Designing a minibinder against peptide deformylase

The target is peptide deformylase from Hahella chejuensis.

Target sequence: MSKLQILEFPDPRLRTVAKPVQTFDAALGQLIDDMFETMYEAPGIGLAATQVDVHKRIVVIDVSEDKSEPMVFINPDIEVLDGDPEEMQEGCLSVPGFYESVTRIPHVKIRAQDRNGESYEMEARGLLAVCLQHEVDHLNGKLYVDYLSNVKRTRIRKKLEKQHKMRA

Starting binder sequence: DLSPEELKQLRRFIRRYTKEGELTVRDPGGRVRRVEVYRAEEVEDDDDDETVTYRFYYRVDGEERTETFTLPRYQQF

Backbone model:
């Protein structure tokens, strides 16, 4: 397994709308394994393929504390269910060093395929529900900074651009 | 009171279903119980910026109980 490079805001490739996965083969399995390794080493609890410059509708998540609950969502279809909007501090591997309050309804139904192309569905609440919405946003070219004020988003963009120049 | 194994199951649930929800827990003897989490509140415990302690209120066997858990304050989604 190899570690993938994570794209960082404001990289325009993060705005790409991902396309469906049509072929469930060994290469897909290897990509999924690489995405999990990348997520765990960062560390994070979720990662979308868009973030690693792969424009396919693939999400990996593990909200457990001990890496014991890996989940794969391919071609996900998410529906926000009834509930009260709640603020949660969100961070993103593509927006390193920043955590901001985002309001979401933490109750969803998701339909997806597993790595073998088998369809399944589940309901999620709490942290998992927020994480799912965050990751599916990536597949649609959206970042959590899009929910922030223009002033705050511009501050984050400028700070990251400065950091990128120092690395170059 | 919940056994250590049942509390571990509650902690895993809390990580997935913040504030409210029901789960089924199983003790080492195989007894199965339904736990309803109905309230959570943050408790200030120390100066650690990386974690937060929550008090969770739950109901089991018709009785209300509380338990505290220390969780990461920030998540990289």
């Amino acid at each position: 397994m190899s570690k993938l490079q994570i794209l960082e805001f404001p990289d325009p490739r993060l705005r790409t709308v991902a396309k469906p996965v049509q072929t469930f083969d060994a290469a897909l399995g290897q990509l999924i394994d690489d995405m999990f390794e990348t997520m765990y080493e960062a560390p994070g609890i979720g990662l979308a393929a868009t973030q690693v410059d792969v424009h396919k509708r693939i999400v990996v998540i593990d909200v457990s504390e001990d890496k014991s609950e890996p989940m794969v969502f391919i071609n996900p279809d998410i529906e926000v269910l009834d509930g009260d909007p709640e603020e949660m501090q969100e961070g993103c591997l593509s927006v390193p060093g920043f955590y901001e309050s985002v309001t979401r309804i933490p109750h969803v139904k998701i339909r997806a395929q597993d790595r073998n192309g088998e369809s399944y569905e589940m309901e999620a609440r709490g942290l998992l529900a927020v994480c799912l919405q965050h990751e599916v946003d990536h597949l649609n070219g959206k970042l959590y900074v899009d929910y922030l004020s223009n002033v705050k988003r511009t501050r984050i963009r400028k700070k990251l651009e400065k950091q990128h120049k120092m690395r170059a | 009171d919940l056994s250590p194994e049942e509390l571990k199951q509650l902690r895993r649930f809390i990580r997935r279903y913040t504030k409210e929800g029901e789960l089924t827990v199983r003790d080492p003897g195989g007894r199965v119980r339904r736990v309803e989490v109905y309230r959570a509140e943050e408790v200030e415990d120390d100066d650690d910026d990386e974690t937060v302690t929550y008090r969770f209120y739950y109901r089991v066997d018709g009785e209300e109980r509380t338990e505290t858990f220390t969780l990461p304050r920030y998540q990289q989604f």

Every structure here is a prediction, and every binding outcome is inferred from those structures rather than measured.

What happens with phenylalanine in place of Gln75? This binder loop residue rests against the target's Ile45 and Leu127, and its backbone hydrogen-bonds to that of Gly91. Predicted binding is improved, and this variant becomes the working design, on which the next swap is made. Phe75 keeps the same partners, so the ring may simply fit the two nonpolar side chains better than glutamine does.

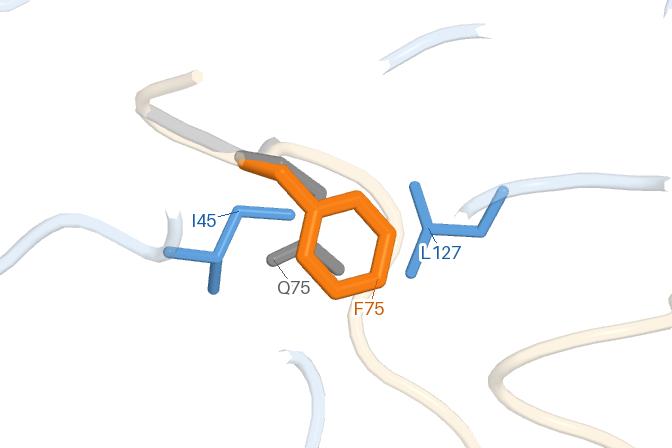
Phenylalanine (orange) in place of Gln75 (gray), with the target's Ile45 and Leu127 in blue. These views use one predicted model apiece and draw its polar contacts as dashes; the discussion ignores those that don't recur across predictions.

How does phenylalanine fare in place of Arg16, in the binder's first helix? The arginine leans on the target's Val63 and shares a backbone hydrogen bond with Leu127. Predicted affinity is lower, so Arg16 stays. The variant cannot be placed reliably on the target, but one possibility is that this position needs a polar tip, which phenylalanine lacks.

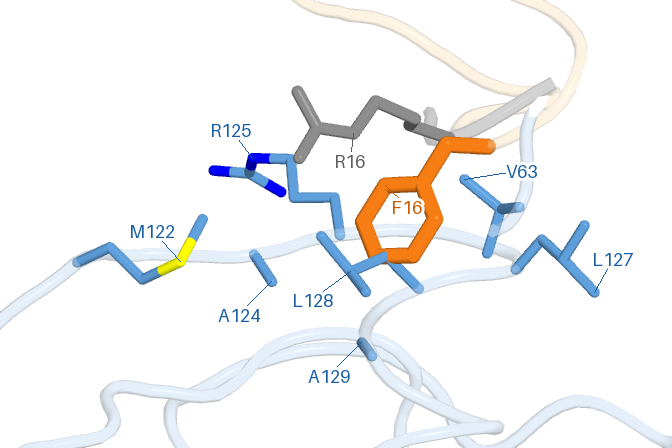
Phenylalanine in place of Arg16, overlaid on the earlier pose near the target's Val63, Arg125 and Leu127.

What about glutamate in place of Phe77, the binder's C-terminal residue? The ring sits among the target's Glu90, Leu127, Val130, Cys131 and His134, with a backbone hydrogen bond to Gly91. The swap is predicted to be deleterious and is dropped. No dependable binding arrangement emerges, probably because a negative charge is costly to bury in a largely nonpolar pocket beside Glu90.

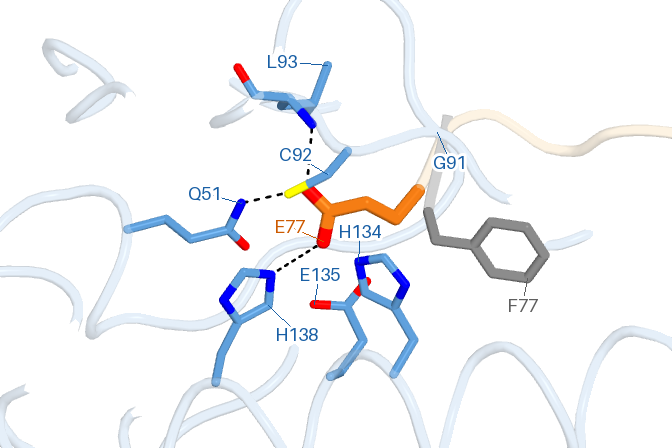
Glutamate in place of Phe77, with target residues including Gly91, Cys92, His134 and Glu135.

What does asparagine do in place of Phe75, the binder ring lying on the target's Ile45 and Leu127? Predicted binding is essentially unchanged, and the working design keeps Phe75. Asn75 holds on to Ile45 and the backbone bond to Gly91 but no longer reaches Leu127. A small polar residue doing about as well as the ring suggests that nonpolar bulk alone does not decide this position.

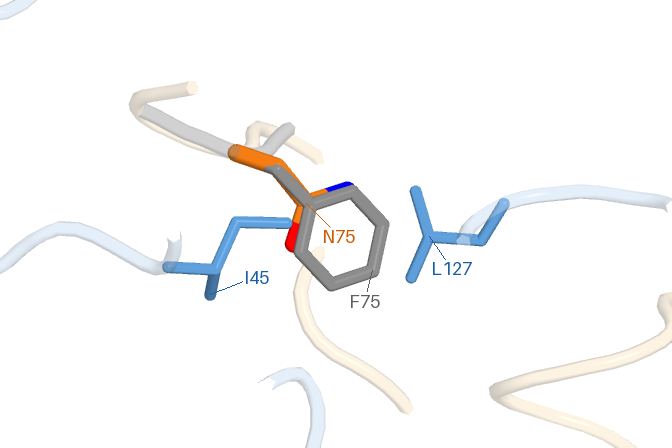
Asparagine in place of Phe75, beside the target's Ile45 and Leu127.

How does the binder's first helix respond to proline in place of Arg16, which touches the target's Val63 and bonds to Leu127 through the backbone? The predicted effect is negative, and the swap is set aside. Pro16 makes no lasting contact with the target, and the binder's Arg12 loses its salt bridge to the target's Asp66. Proline has no backbone amide hydrogen and tends to bend helices, which may explain why the disturbance spreads a turn away.

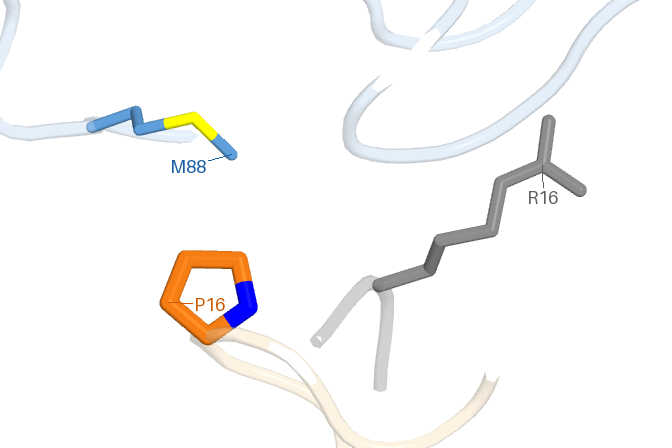
Proline in place of Arg16, with the earlier binder overlaid on the new pose and the target's Met88 shown.

What follows from valine in place of Phe77, whose ring meets the target's Glu90, Leu127, Val130, Cys131 and His134? Predicted binding is greatly reduced, so Phe77 remains. The modelled complex is too uncertain to give new contacts. Valine is nonpolar but short, and it probably leaves much of the pocket empty.

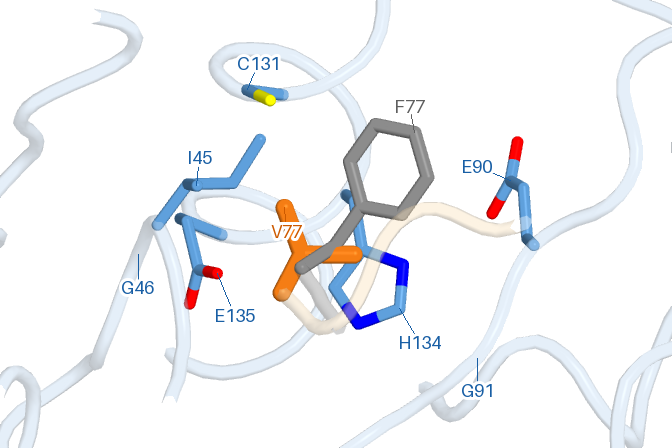
Valine in place of Phe77, with target residues including Ile45, Glu90, Cys131 and His134.

Does anything change with asparagine in place of Glu20, a binder loop residue with no consistent target partner? Predicted affinity is much lower, and the step is not carried forward. The binder no longer takes up a well-defined position on the target. With no direct contact to lose, the interface offers no explanation.

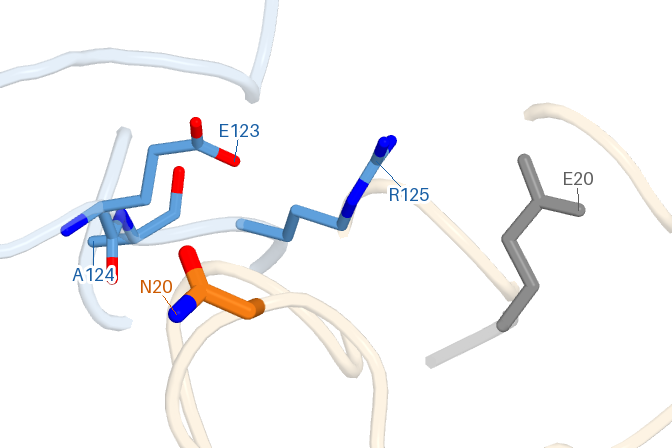
Asparagine in place of Glu20, overlaid on the earlier pose near the target's Glu123, Ala124 and Arg125.

And with aspartate in place of that same unpartnered Glu20? This swap is predicted to be neutral, leaving the working design as it is. Asp20 also forms no regular contact with the target. It is just one methylene shorter than glutamate, so the loop may behave much as before.

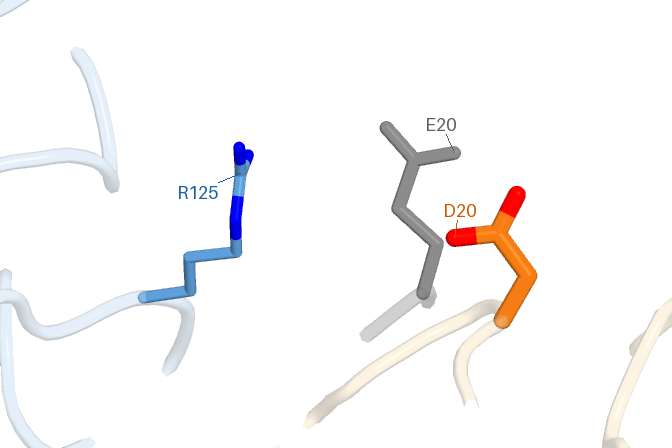
Aspartate in place of Glu20, with the target's Arg125.

What comes of tyrosine in place of Arg16, the binder helix residue that meets the target's Val63 and the backbone of Leu127? Predicted binding is about the same, and Arg16 is retained. Tyr16 still touches Val63, hydrogen-bonds to the target's Glu69 and makes its backbone bond with Gly126 instead. Elsewhere, the binder's Arg12 and Phe77 lose their respective contacts with the target's Asp66 and Cys131. Since phenylalanine fares worse here and differs only by a hydroxyl, that polar tip is probably what makes the ring acceptable.

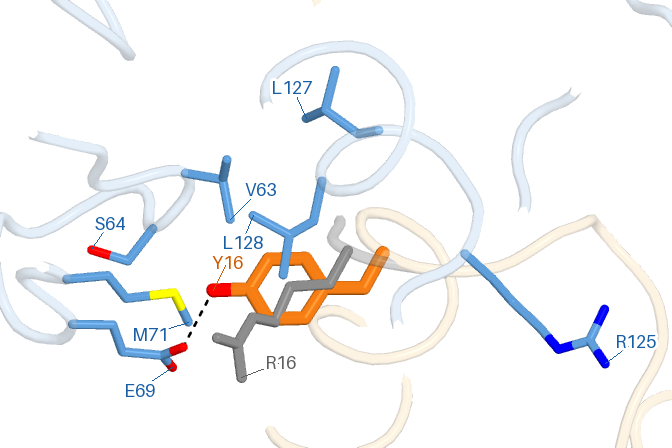
Tyrosine in place of Arg16, with target residues including Val63, Glu69 and Leu127.

How does the target take to lysine in place of the binder's Phe77, which lies against Glu90 as well as Leu127, Val130, Cys131 and His134? The predicted effect is strongly negative, and the ring stays. No trustworthy pose is found. Lysine could in principle pair with Glu90, but a thin, charged chain is likely a poor substitute for a broad nonpolar ring.

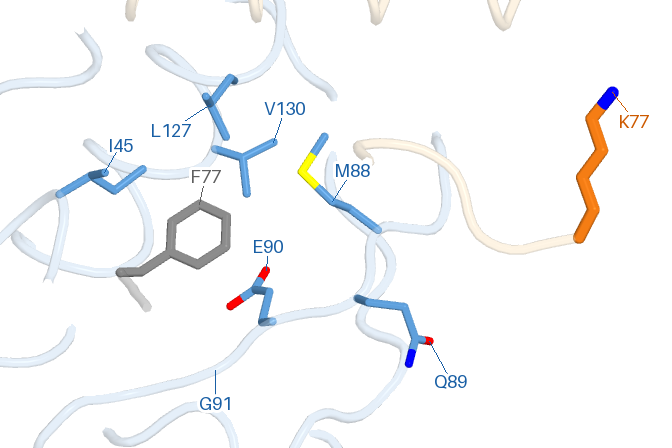
Lysine in place of Phe77, overlaid on the earlier pose near the target's Ile45, Glu90, Leu127 and Val130.

What is the effect of aspartate in place of Tyr74, a binder loop residue resting on the target's Gln89 and Tyr99? Predicted binding is sharply reduced, so Tyr74 is kept. The binder's placement becomes uncertain. Aspartate is probably too short to cover the surface the ring covers, and its charge may add to the cost.

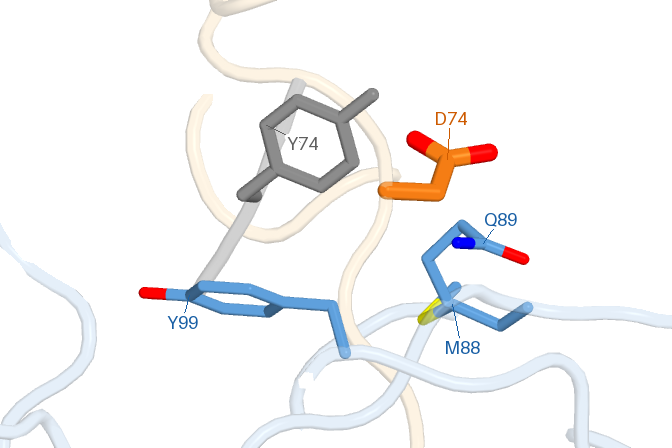
Aspartate in place of Tyr74, overlaid on the earlier pose beside the target's Met88, Gln89 and Tyr99.

What about tyrosine in place of Lys8, which sits in the binder's first helix and has no persistent target contact in the working design? The swap is predicted to be highly deleterious and is discarded. There is no reliable complex to inspect, and the old contacts do not account for the result. Lysine may contribute longer-range attraction to the target's nearby Asp62, Asp66 and Glu69.

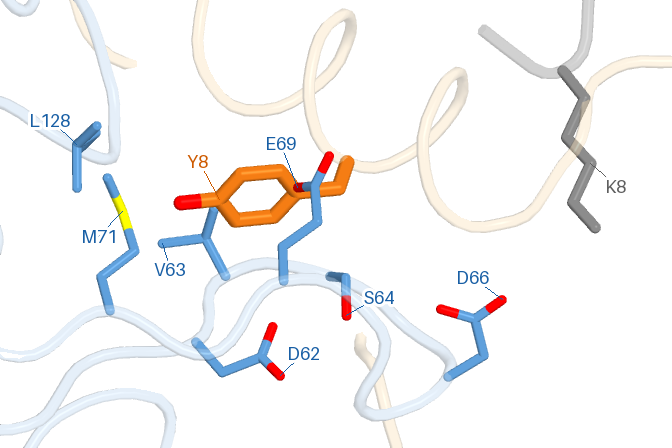
Tyrosine in place of Lys8, overlaid on the earlier pose near the target's Asp62, Asp66 and Glu69.

Does it matter if valine stands in place of Phe56, a residue of the binder's third strand that lies away from the target? Predicted affinity is higher, and Val56 joins the working design. Valine does not engage the target either, so any benefit is presumably indirect, perhaps through the packing of the binder's own fold.

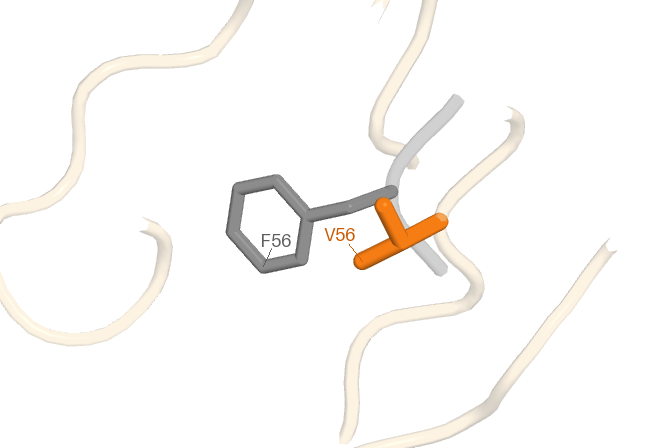
Valine in place of Phe56, with no target residue near enough to show.

What happens with proline in place of Glu20, the binder loop residue without a regular target partner? Predicted binding is greatly improved, and Pro20 is carried forward. The proline has no partner of its own, but the binder's Tyr17 now settles against the target's Arg125. Proline restricts the backbone and may hold the loop and the neighbouring helix end in a favorable shape. As it is uncharged, loop geometry seems a likelier explanation than charge for the results at this position.

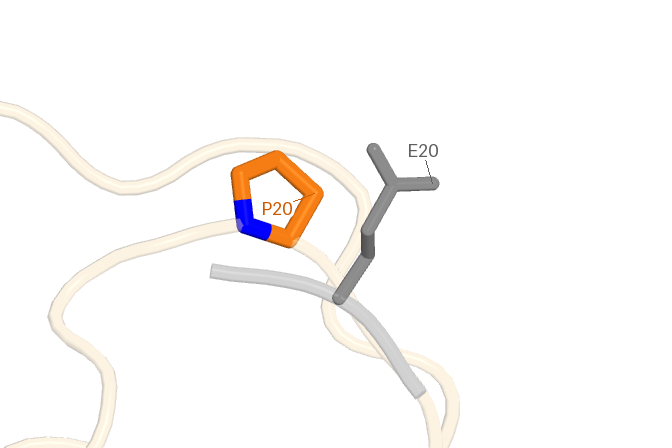
Proline in place of Glu20, with no target residue within drawing range.

How does aspartate fare in place of Phe77? The binder's ring now reaches the target's Ile45 and Met88 along with Glu90, Leu127, Val130, Cys131 and His134, and the backbone bond to Gly91 persists. Predicted affinity is far lower, and the working design keeps Phe77. The variant has no convincing bound arrangement, probably because aspartate is both too small for the pocket and charged.

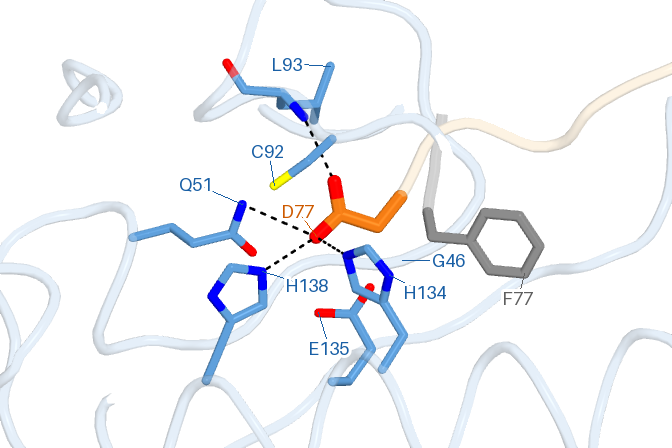
Aspartate in place of Phe77, with target residues including Cys92, His134, Glu135 and His138.

What does alanine do in place of Pro28, in a binder loop that stays clear of the target? Predicted binding is effectively unchanged, so Pro28 remains. Ala28 is likewise out of contact, and proline's rigidity seems to matter little in this loop.

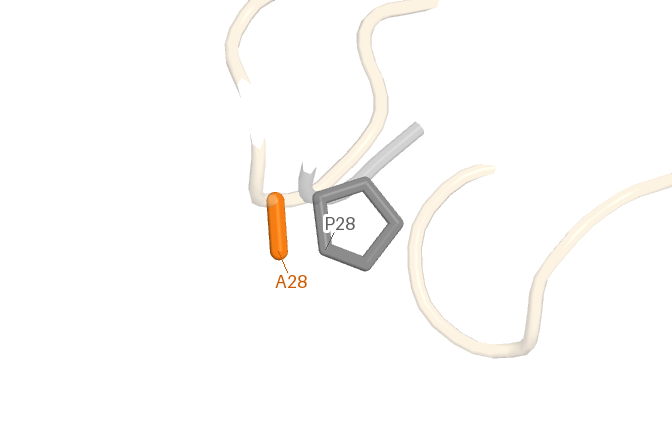
Alanine in place of Pro28, with no target residue close enough to appear.

What results from leucine in place of Phe75, the binder residue that covers the target's Ile45 and Leu127 and bonds to the backbone of Gly91? The predicted effect is negative, and Phe75 stays. Leu75 retains all of those contacts, so they do not explain the drop. Given that asparagine roughly matches phenylalanine in an earlier working design, exact shape may matter more here than hydrophobicity.

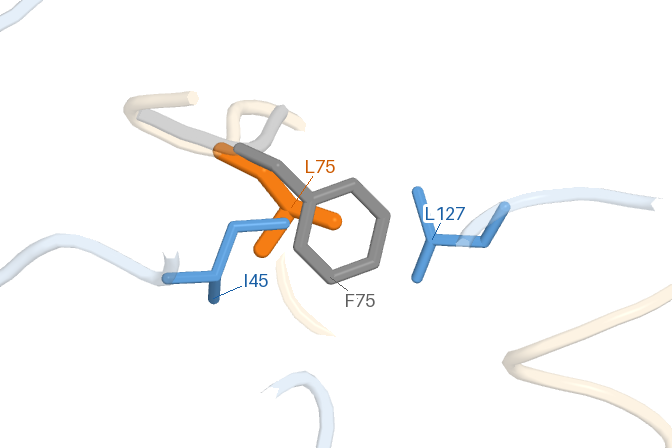
Leucine in place of Phe75, beside the target's Ile45 and Leu127.

The best design overall has phenylalanine in place of Gln75, valine in place of Phe56 and proline in place of Glu20. Its predicted binding is greatly improved over the start, and its interface is modelled with confidence.

Final binder sequence: DLSPEELKQLRRFIRRYTKPGELTVRDPGGRVRRVEVYRAEEVEDDDDDETVTYRVYYRVDGEERTETFTLPRYFQF

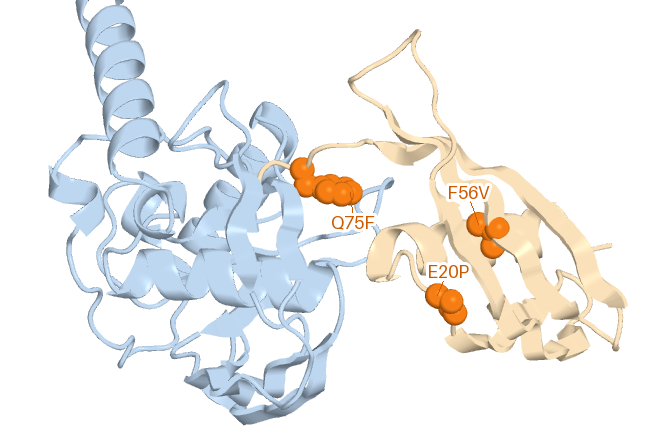
The whole final complex, with the target in pale blue, the binder in pale orange and the side chains that differ from the start as orange spheres.

Against this target, the predictions favor a binder anchored by its C-terminal loop. Position 77 calls for a large nonpolar ring in the pocket formed by the target's Ile45, Met88, Glu90, Leu127, Val130, Cys131 and His134. Position 74 favors tyrosine against the target's Gln89 and Tyr99, and position 75 suits phenylalanine over Ile45 and Leu127, though asparagine is tolerated. The binder's Gln76, never varied, hydrogen-bonds to the target's Cys92 and Tyr99 and touches Leu93, while backbone bonds tie the loop to Ile45 and Gly91.

The modelled interface also pairs a positively charged first helix with the target's acidic patch. The binder's Lys8 meets Asp66, Arg11 and Arg15 meet Glu65, and Arg12 and Arg16 meet Glu69. Of these, only Lys8 and Arg16 are varied, and position 16 appears to want a long side chain with a polar tip, as in arginine or tyrosine. Just beyond, the binder's Tyr17 rests on the target's Arg125, and Lys19 forms a salt bridge with the target's Glu86.

Away from direct contact, the predictions favor proline at binder position 20 and valine at 56. They argue against a charged or small residue at 77, aspartate at 74, leucine at 75, phenylalanine or proline at 16, tyrosine at 8 and asparagine at 20.